# Side-chain replacements in a minibinder for a Tenacibaculum immunity 22 family protein

A phenylalanine stands out in one loop of the target, an immunity 22 family protein from Tenacibaculum. It sits among acidic and amide side chains, with a second phenylalanine a few residues along, so the site mixes greasy surface with hydrogen-bonding groups. The binder examined against it was a helical miniprotein of 64 residues.

Target sequence: MIKLGKVSLWIGNFKSKEDLNSFIEEKYDEEGDVSSEFMSFLKVEFLDNQFQEVDFYQGLSTKQEVFEGFSYVESFIKSIPDLDWENNNSIILIYNFEYTPLRRQKGKIQFIDVYDYVED

Starting binder sequence: KRVEYSREEGARHFERMVELYGAPDRFREEFDRLAEEAGDDDELFYRLYTELVMKLLRWIVENQ

Computed backbone of the complex, before any changes:
Amino acid sequence: MIKLGKVSLWIGNFKSKEDLNSFIEEKYDEEGDVSSEFMSFLKVEFLDNQFQEVDFYQGLSTKQEVFEGFSYVESFIKSIPDLDWENNNSIILIYNFEYTPLRRQKGKIQFIDVYDYVED
Amino acid sequence: KRVEYSREEGARHFERMVELYGAPDRFREEFDRLAEEAGDDDELFYRLYTELVMKLLRWIVENQ
Repeated sequence: MIKLGKVSLWIGNFKSKEDLNSFIEEKYDEEGDVSSEFMSFLKVEFLDNQFQEVDFYQGLSTKQEVFEGFSYVESFIKSIPDLDWENNNSIILIYNFEYTPLRRQKGKIQFIDVYDYVED
Repeated sequence: KRVEYSREEGARHFERMVELYGAPDRFREEFDRLAEEAGDDDELFYRLYTELVMKLLRWIVENQ
């Protein structure tokens, strides 16, 4: 659901940056309908990729290293729990979006939570 | 870190939002004007586009 000032977080383990990019890549059919593997996984009909930020990292073990460089991250990083960063390699954030999982999700990514962010 | 998208992808996403939420046609008109104003200046285009999208999001929230 579109929700100003919210940011939704997933963490993932992909075989490569190209595998992550393929997962989030949006494709349009002849009727103009959009889809991606990520949208299918979330079971949503629309994501605004303007508010989507992603990173593929390797060899990082701290929250601070993993989240460096994301927009407004200083305003919400303290709310993010310490997770198994070294056994994951991908971050997906969607700003102004409150994801509500319908059921436990299984796959390449794990939904963590929704946070409040502020712009500087 | 932002996902990159072309102007064509941005236009399709914007049109999809306008259609999905039943937004006023003025949003389509504003998109056409910002595209014309920016011309070949991509930095200006994406700045204007971002501003317009925030306006549309605010309208959507107010009219849910």

All structures and outcomes described here came from computation, and none was checked by experiment. Each variant was made from the best design so far, called the parent sequence, and compared with it. The first parent sequence was the starting binder, which could not be placed on the target with confidence.

## Leu57 to Glu

Replacing Leu57 with Glu, in the binder's third helix, left predicted binding about the same. The variant did acquire a defined pose, with Glu57 resting against the target's Ile2 and Phe51 and hydrogen-bonding to its Asn96. However, the carboxylate also lay near the target's Asp48, and repulsion between these negative charges may have cancelled the benefit. The replacement was not kept.

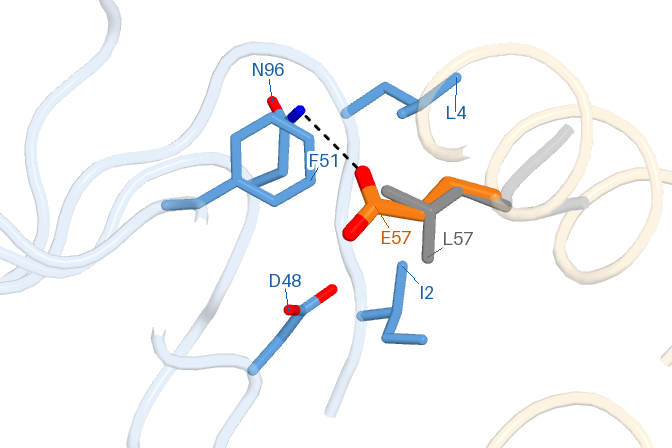
Leu57 to Glu near target Ile2, Asp48, Phe51 and Asn96, with the old side chain in gray, the new one in orange and the target's residues in blue. Throughout, dashed lines are the polar contacts of just the one model drawn; the text follows the consensus of the predictions, so the two can differ.

## Leu20 to Met

The variant with Met in place of Leu20, in the binder's first helix, ranked about level with the parent sequence. Neither had a reliable pose, so there were no contacts with which to interpret this exchange of a branched hydrophobic side chain for a more flexible one. Leu20 stayed.

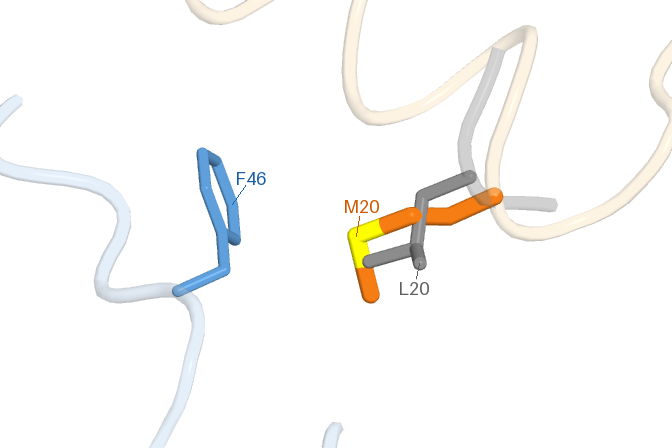
Leu20 to Met, shown with target Phe46.

## His13 to Phe

Changing His13 to Phe, also in the first helix, made no appreciable difference to predicted binding. A pose emerged in which the new ring touched the target's Glu26, Phe46 and Asn49. A phenyl ring can cover such a surface but cannot hydrogen-bond to its polar groups, which may be why the contact brought no advantage. His13 was retained.

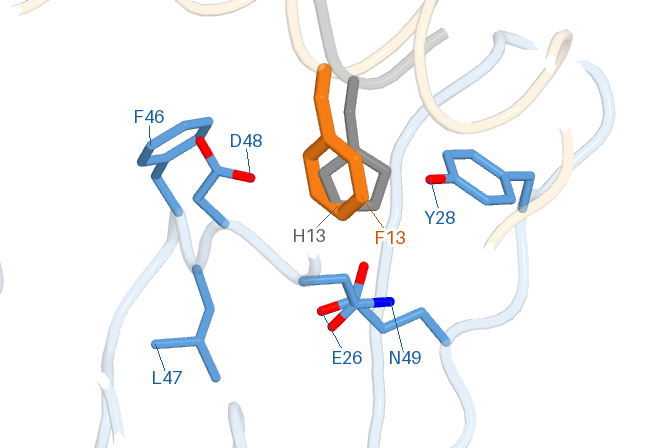
His13 to Phe among target Glu26, Tyr28, Phe46, Asp48 and Asn49.

## Lys1 to Arg

With Lys1 replaced by Arg at the binder's N-terminus, the ranking hardly moved. The positive charge was preserved and the binder's placement remained uncertain, so the comparison said little about what this position needed. The parent sequence was unchanged.

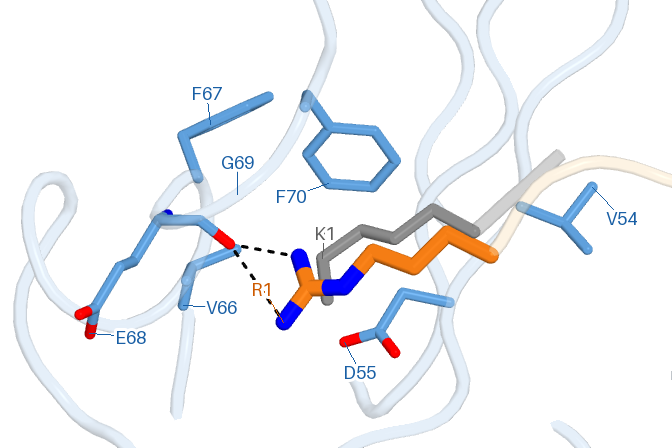
Lys1 to Arg beside target Val54, Asp55, Glu68 and Phe70.

## Val3 to Ile

Val3 to Ile, in the binder's N-terminal loop, gave neither a better nor a poorer predicted binder. The replacement added one carbon to an already branched side chain, and the complex was still not modelled with any certainty. It was set aside.

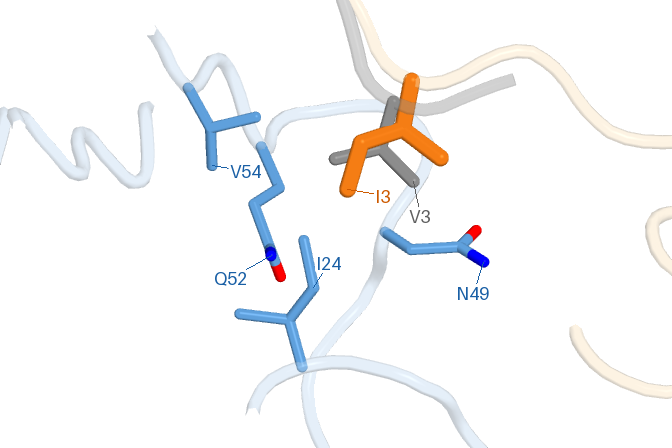
Val3 to Ile with target Ile24, Asn49, Gln52 and Val54.

## Leu57 to Gln

Replacing Leu57 with Gln was predicted to boost binding. The binder now had a defined pose, in which Gln57 lay against the target's Ile2 and Phe51 and formed hydrogen bonds with its Asp48 and Asn96.

The earlier Glu variant offered a useful comparison, because Glu and Gln have nearly the same shape and touched the same hydrophobic residues. Only the neutral amide can donate a hydrogen bond to a carboxylate, so Asp48 apparently changed from a repulsive neighbor into a partner. This variant became the parent sequence.

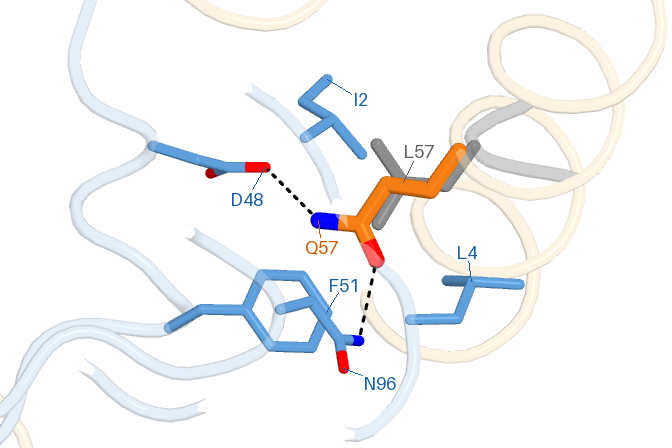
Leu57 to Gln near target Ile2, Asp48, Phe51 and Asn96.

## Gln57 to Arg

The Gln57 to Arg variant ranked far worse. The contacts with the target's Ile2, Phe51, Asp48 and Asn96 gave way to a complex with no dependable pose. A positive charge might have seemed a good match for Asp48, but Arg is longer and bulkier than Gln and perhaps could not fit the same space. Gln57 was kept.

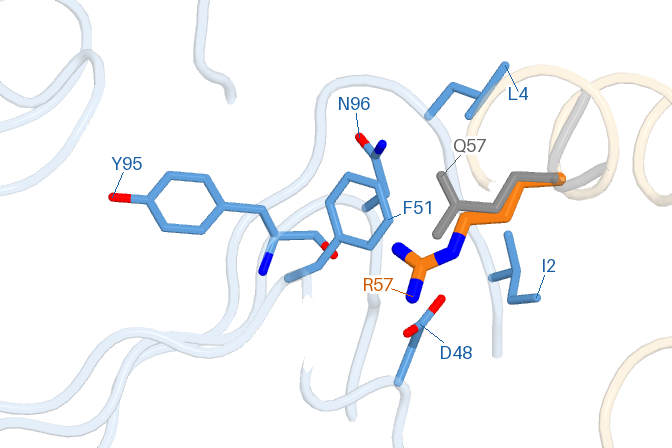
Gln57 to Arg, with the variant laid onto the earlier design's pose, near target Ile2, Asp48, Phe51 and Asn96.

## Arg2 to His

Predicted binding was essentially unchanged when the binder's Arg2 became His. In the N-terminal loop, Arg2 had only grazed the target's Gln50, Gln52 and Glu53, whereas His2 settled against Gln50. The position appeared to contribute little with either side chain, and Arg2 remained.

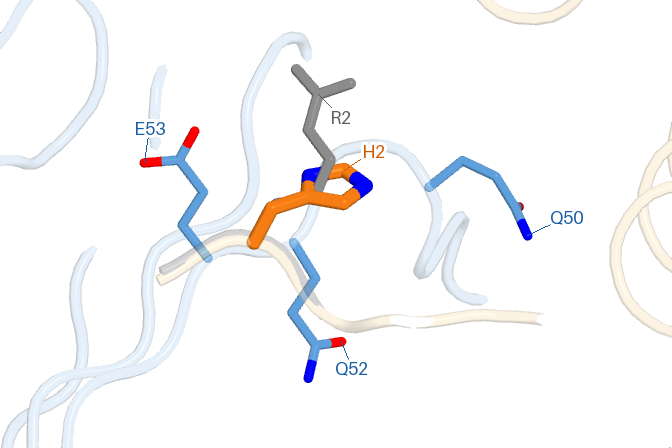
Arg2 to His beside target Gln50, Gln52 and Glu53.

## Tyr46 to Asp

Replacing Tyr46 with Asp, in the binder's third helix, produced a better predicted binder. The tyrosine had made no consistent contact with the target, while the short carboxylate formed a hydrogen bond with the target's Gln50, whose amide is a suitable donor.

Other contacts shifted too. The binder's Tyr5 gained a hydrogen bond to Gln50 and its Arg2 moved against Gln50 and Glu53, although its His13 lost a hydrogen bond to the backbone of target Leu47. The gain plausibly came from better engagement around Gln50. Asp46 was carried forward.

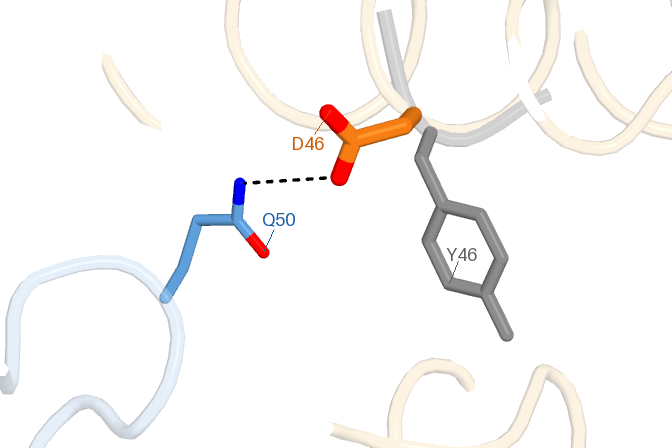
Binder Tyr46 to Asp, shown with target Gln50.

## Lys1 to Phe, Arg12 to Phe and Val61 to Asp

Together, the replacements of Lys1 with Phe, Arg12 with Phe and Val61 with Asp were predicted to diminish binding greatly. The binder could no longer be placed reliably. In the parent sequence, Lys1 had formed a salt bridge with the target's Asp55, touched Gly69 and Phe70, and hydrogen-bonded to the backbones of Val54 and Glu68. Arg12, in the first helix, had leaned on target Tyr28, and Val61, in the third, on target Ile2.

Losing the salt bridge, adding a bulky ring by Tyr28 or putting a charge against Ile2 could each have been costly. Their effects could not be separated, and none was kept.

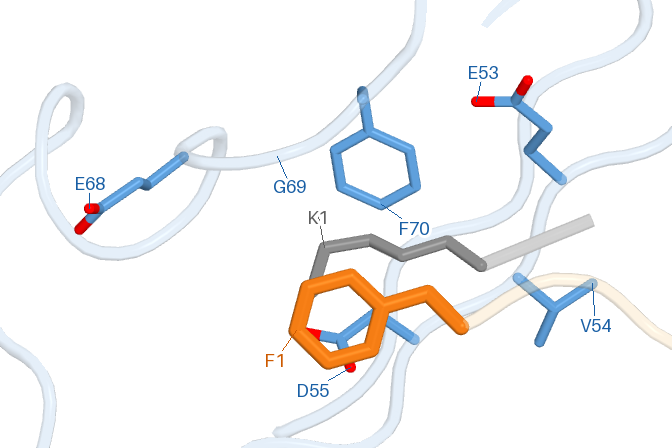
Lys1 to Phe near target Val54, Asp55, Glu68, Gly69 and Phe70.

## His13 to Tyr, Thr50 to Glu and Gln57 to Leu

A variant combining His13 to Tyr, Thr50 to Glu and Gln57 to Leu was a much poorer predicted binder. It too lacked a trustworthy pose. In the parent sequence, His13 had hydrogen-bonded to the target's Glu26, Tyr28 and Asn49 while touching Phe46. In the third helix, Thr50 had hydrogen-bonded to target Gln50, and Gln57 to target Asn96.

Larger side chains at positions 13 and 50 might have disturbed these polar contacts, and Leu57 had no polar group to offer. This variant alone could not show which mattered, and the parent sequence stood.

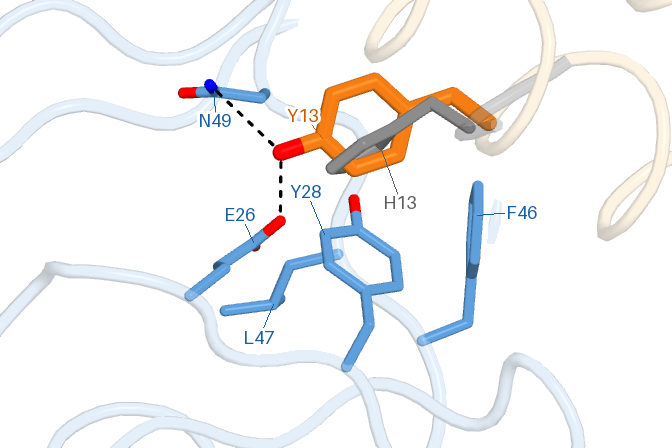
His13 to Tyr among target Glu26, Tyr28, Phe46 and Asn49.

## Gln57 to Leu

On its own, Gln57 to Leu ranked far worse than the parent sequence. Gln57 had touched the target's Ile2 and Phe51 and hydrogen-bonded to Asn96, but with Leu the pose again became uncertain. Leu suits hydrophobic neighbors, so the loss suggested that the position also needed a well-placed polar tip.

This replacement was enough to cause a collapse like that of the preceding variant, leaving the effects of Tyr13 and Glu50 unknown. Gln57 stayed.

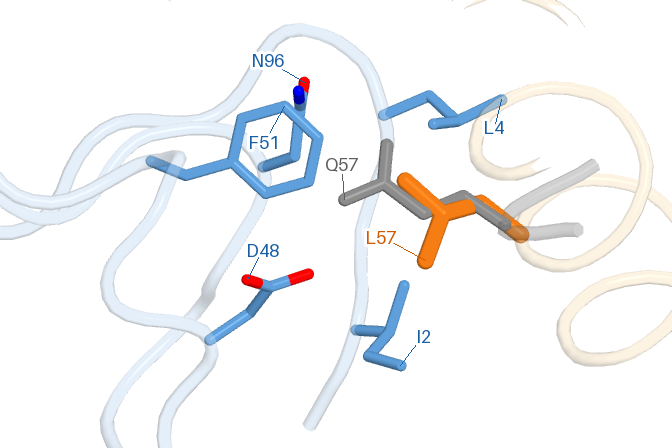
Gln57 to Leu near target Ile2, Asp48, Phe51 and Asn96.

## Arg12 to Leu

The binder ranked better with Leu in place of Arg12. Both side chains rested on the target's Tyr28, so the contacts did not explain the difference. A compact, uncharged side chain may cover the aromatic ring at less cost than a long, flexible, charged one. Leu12 joined the parent sequence.

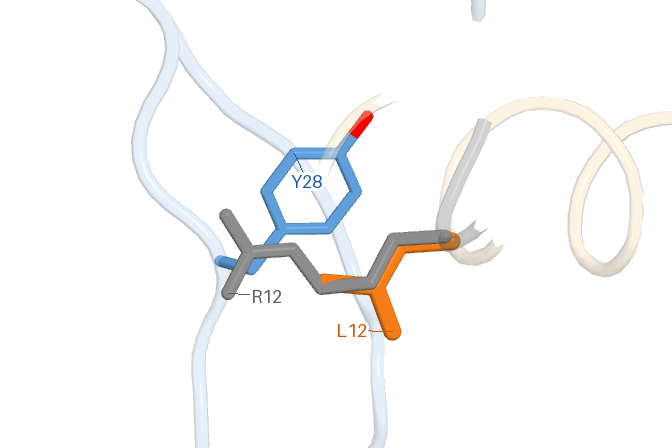
Arg12 to Leu, shown with target Tyr28.

## Met17 to Phe

Met17 to Phe, in the binder's first helix, was predicted to boost binding. Met17 had touched only the target's Phe46, whereas Phe17 kept that contact and also reached Ile2 and Asp48. The broad, rigid ring probably filled this part of the site more completely.

Elsewhere, the binder's Thr50 came against target Phe51 and its Val53 against Gln50, while its Tyr5 shifted from Gln50 to Asn49. The backbone hydrogen bond from binder Val3 to target Gln52 was lost, as was the hydrogen bond from binder His13 to Glu26. Phe17 was carried forward.

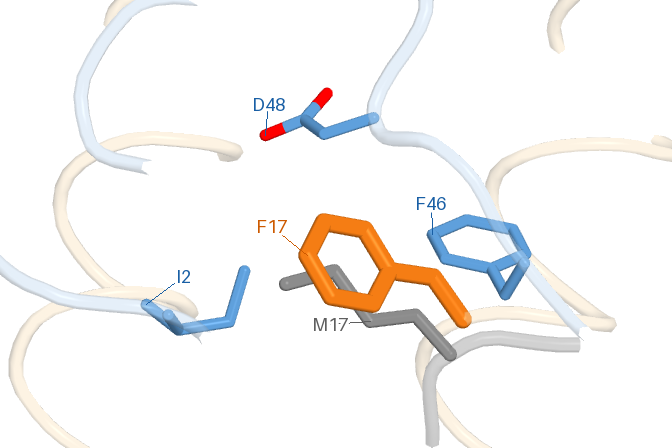
Met17 to Phe beside target Ile2, Phe46 and Asp48.

## Glu4 to Pro, Tyr5 to Arg and Leu20 to Phe

Replacing Glu4 with Pro, Tyr5 with Arg and Leu20 with Phe yielded a better predicted binder. Position 4, in the N-terminal loop, made no lasting target contact before or after, though Pro may have stiffened the loop. Arg5 preserved the tyrosine's contact with target Asn49 and added a hydrogen bond to Gln50. Phe20 lay against target Phe46, as Leu20 had, and extended to Glu45.

The binder's His13 also gained a hydrogen bond to target Asp48, its Arg16 met Tyr28, and its Tyr21 met Ile2. No single replacement could be credited, and all three entered the parent sequence.

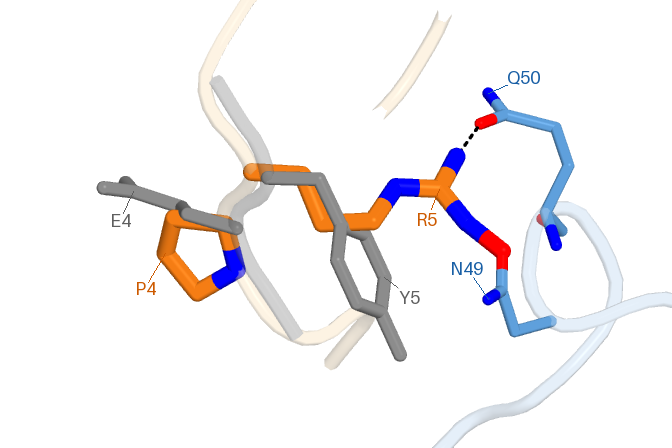
Tyr5 to Arg and Glu4 to Pro near target Asn49 and Gln50.

## Phe17 to Ile

The replacement of Phe17 with Ile was predicted to diminish binding sharply. Phe17 had spanned the target's Phe46 and Asp48, but Ile17 reached only Phe46. Neighbors in the first helix loosened as well: His13 lost its backbone hydrogen bond to target Tyr28 and its packing against Asn49, and Arg16 left Tyr28. A new hydrogen bond from binder Lys1 to the backbone of target Glu68 did not compensate.

Like Met before it, Ile was hydrophobic but covered less of the site than Phe, suggesting that the ring's shape and reach mattered. Phe17 was retained.

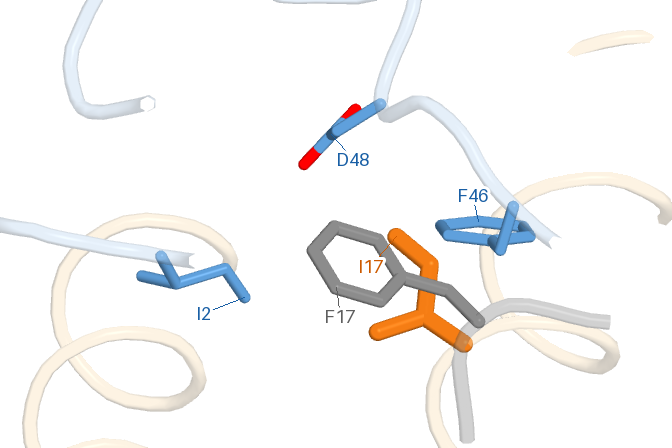
Phe17 to Ile beside target Ile2, Phe46 and Asp48.

## The final design and the target's preferences

The best design carried Glu4 to Pro, Tyr5 to Arg, Arg12 to Leu, Met17 to Phe, Leu20 to Phe, Tyr46 to Asp and Leu57 to Gln. It ranked far better than the starting binder, and its interface was predicted with confidence.

Final binder sequence: KRVPRSREEGALHFERFVEFYGAPDRFREEFDRLAEEAGDDDELFDRLYTELVMKLQRWIVENQ

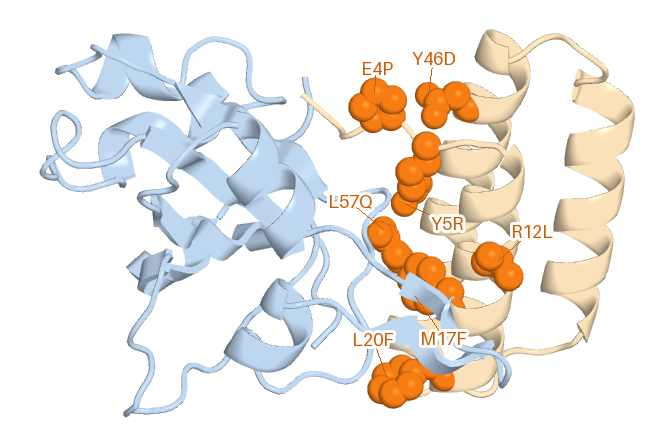
The whole final complex, with the target in pale blue, the binder in pale orange and the side chains that differ from the start as orange spheres.

The predictions favored a first helix that surrounded the target's Phe46 with His13, Arg16, Phe17, Phe20 and Tyr21. The evidence for an aromatic ring was clearest at position 17, while Phe20 was supported only as part of a combination. Beside target Tyr28, Leu was preferred to Arg at position 12.

In the binder's third helix, the predictions favored a neutral amide at position 57, able to lie against target Ile2 and Phe51 while hydrogen-bonding to Asp48 and Asn96. They also favored a short hydrogen-bond acceptor, Asp, at position 46, which joined the binder's Arg5 and Thr50 around target Gln50. The binder's Val53 and Met54 covered target Phe51, its Ile60 and Val61 covered Ile2, and its Lys1 paired with Asp55, although the need for these side chains was not established individually.

The choices to avoid, according to the predictions, were Leu or Arg at position 57 and Ile at position 17. Glu at position 57, with its negative charge beside target Asp48, offered no gain.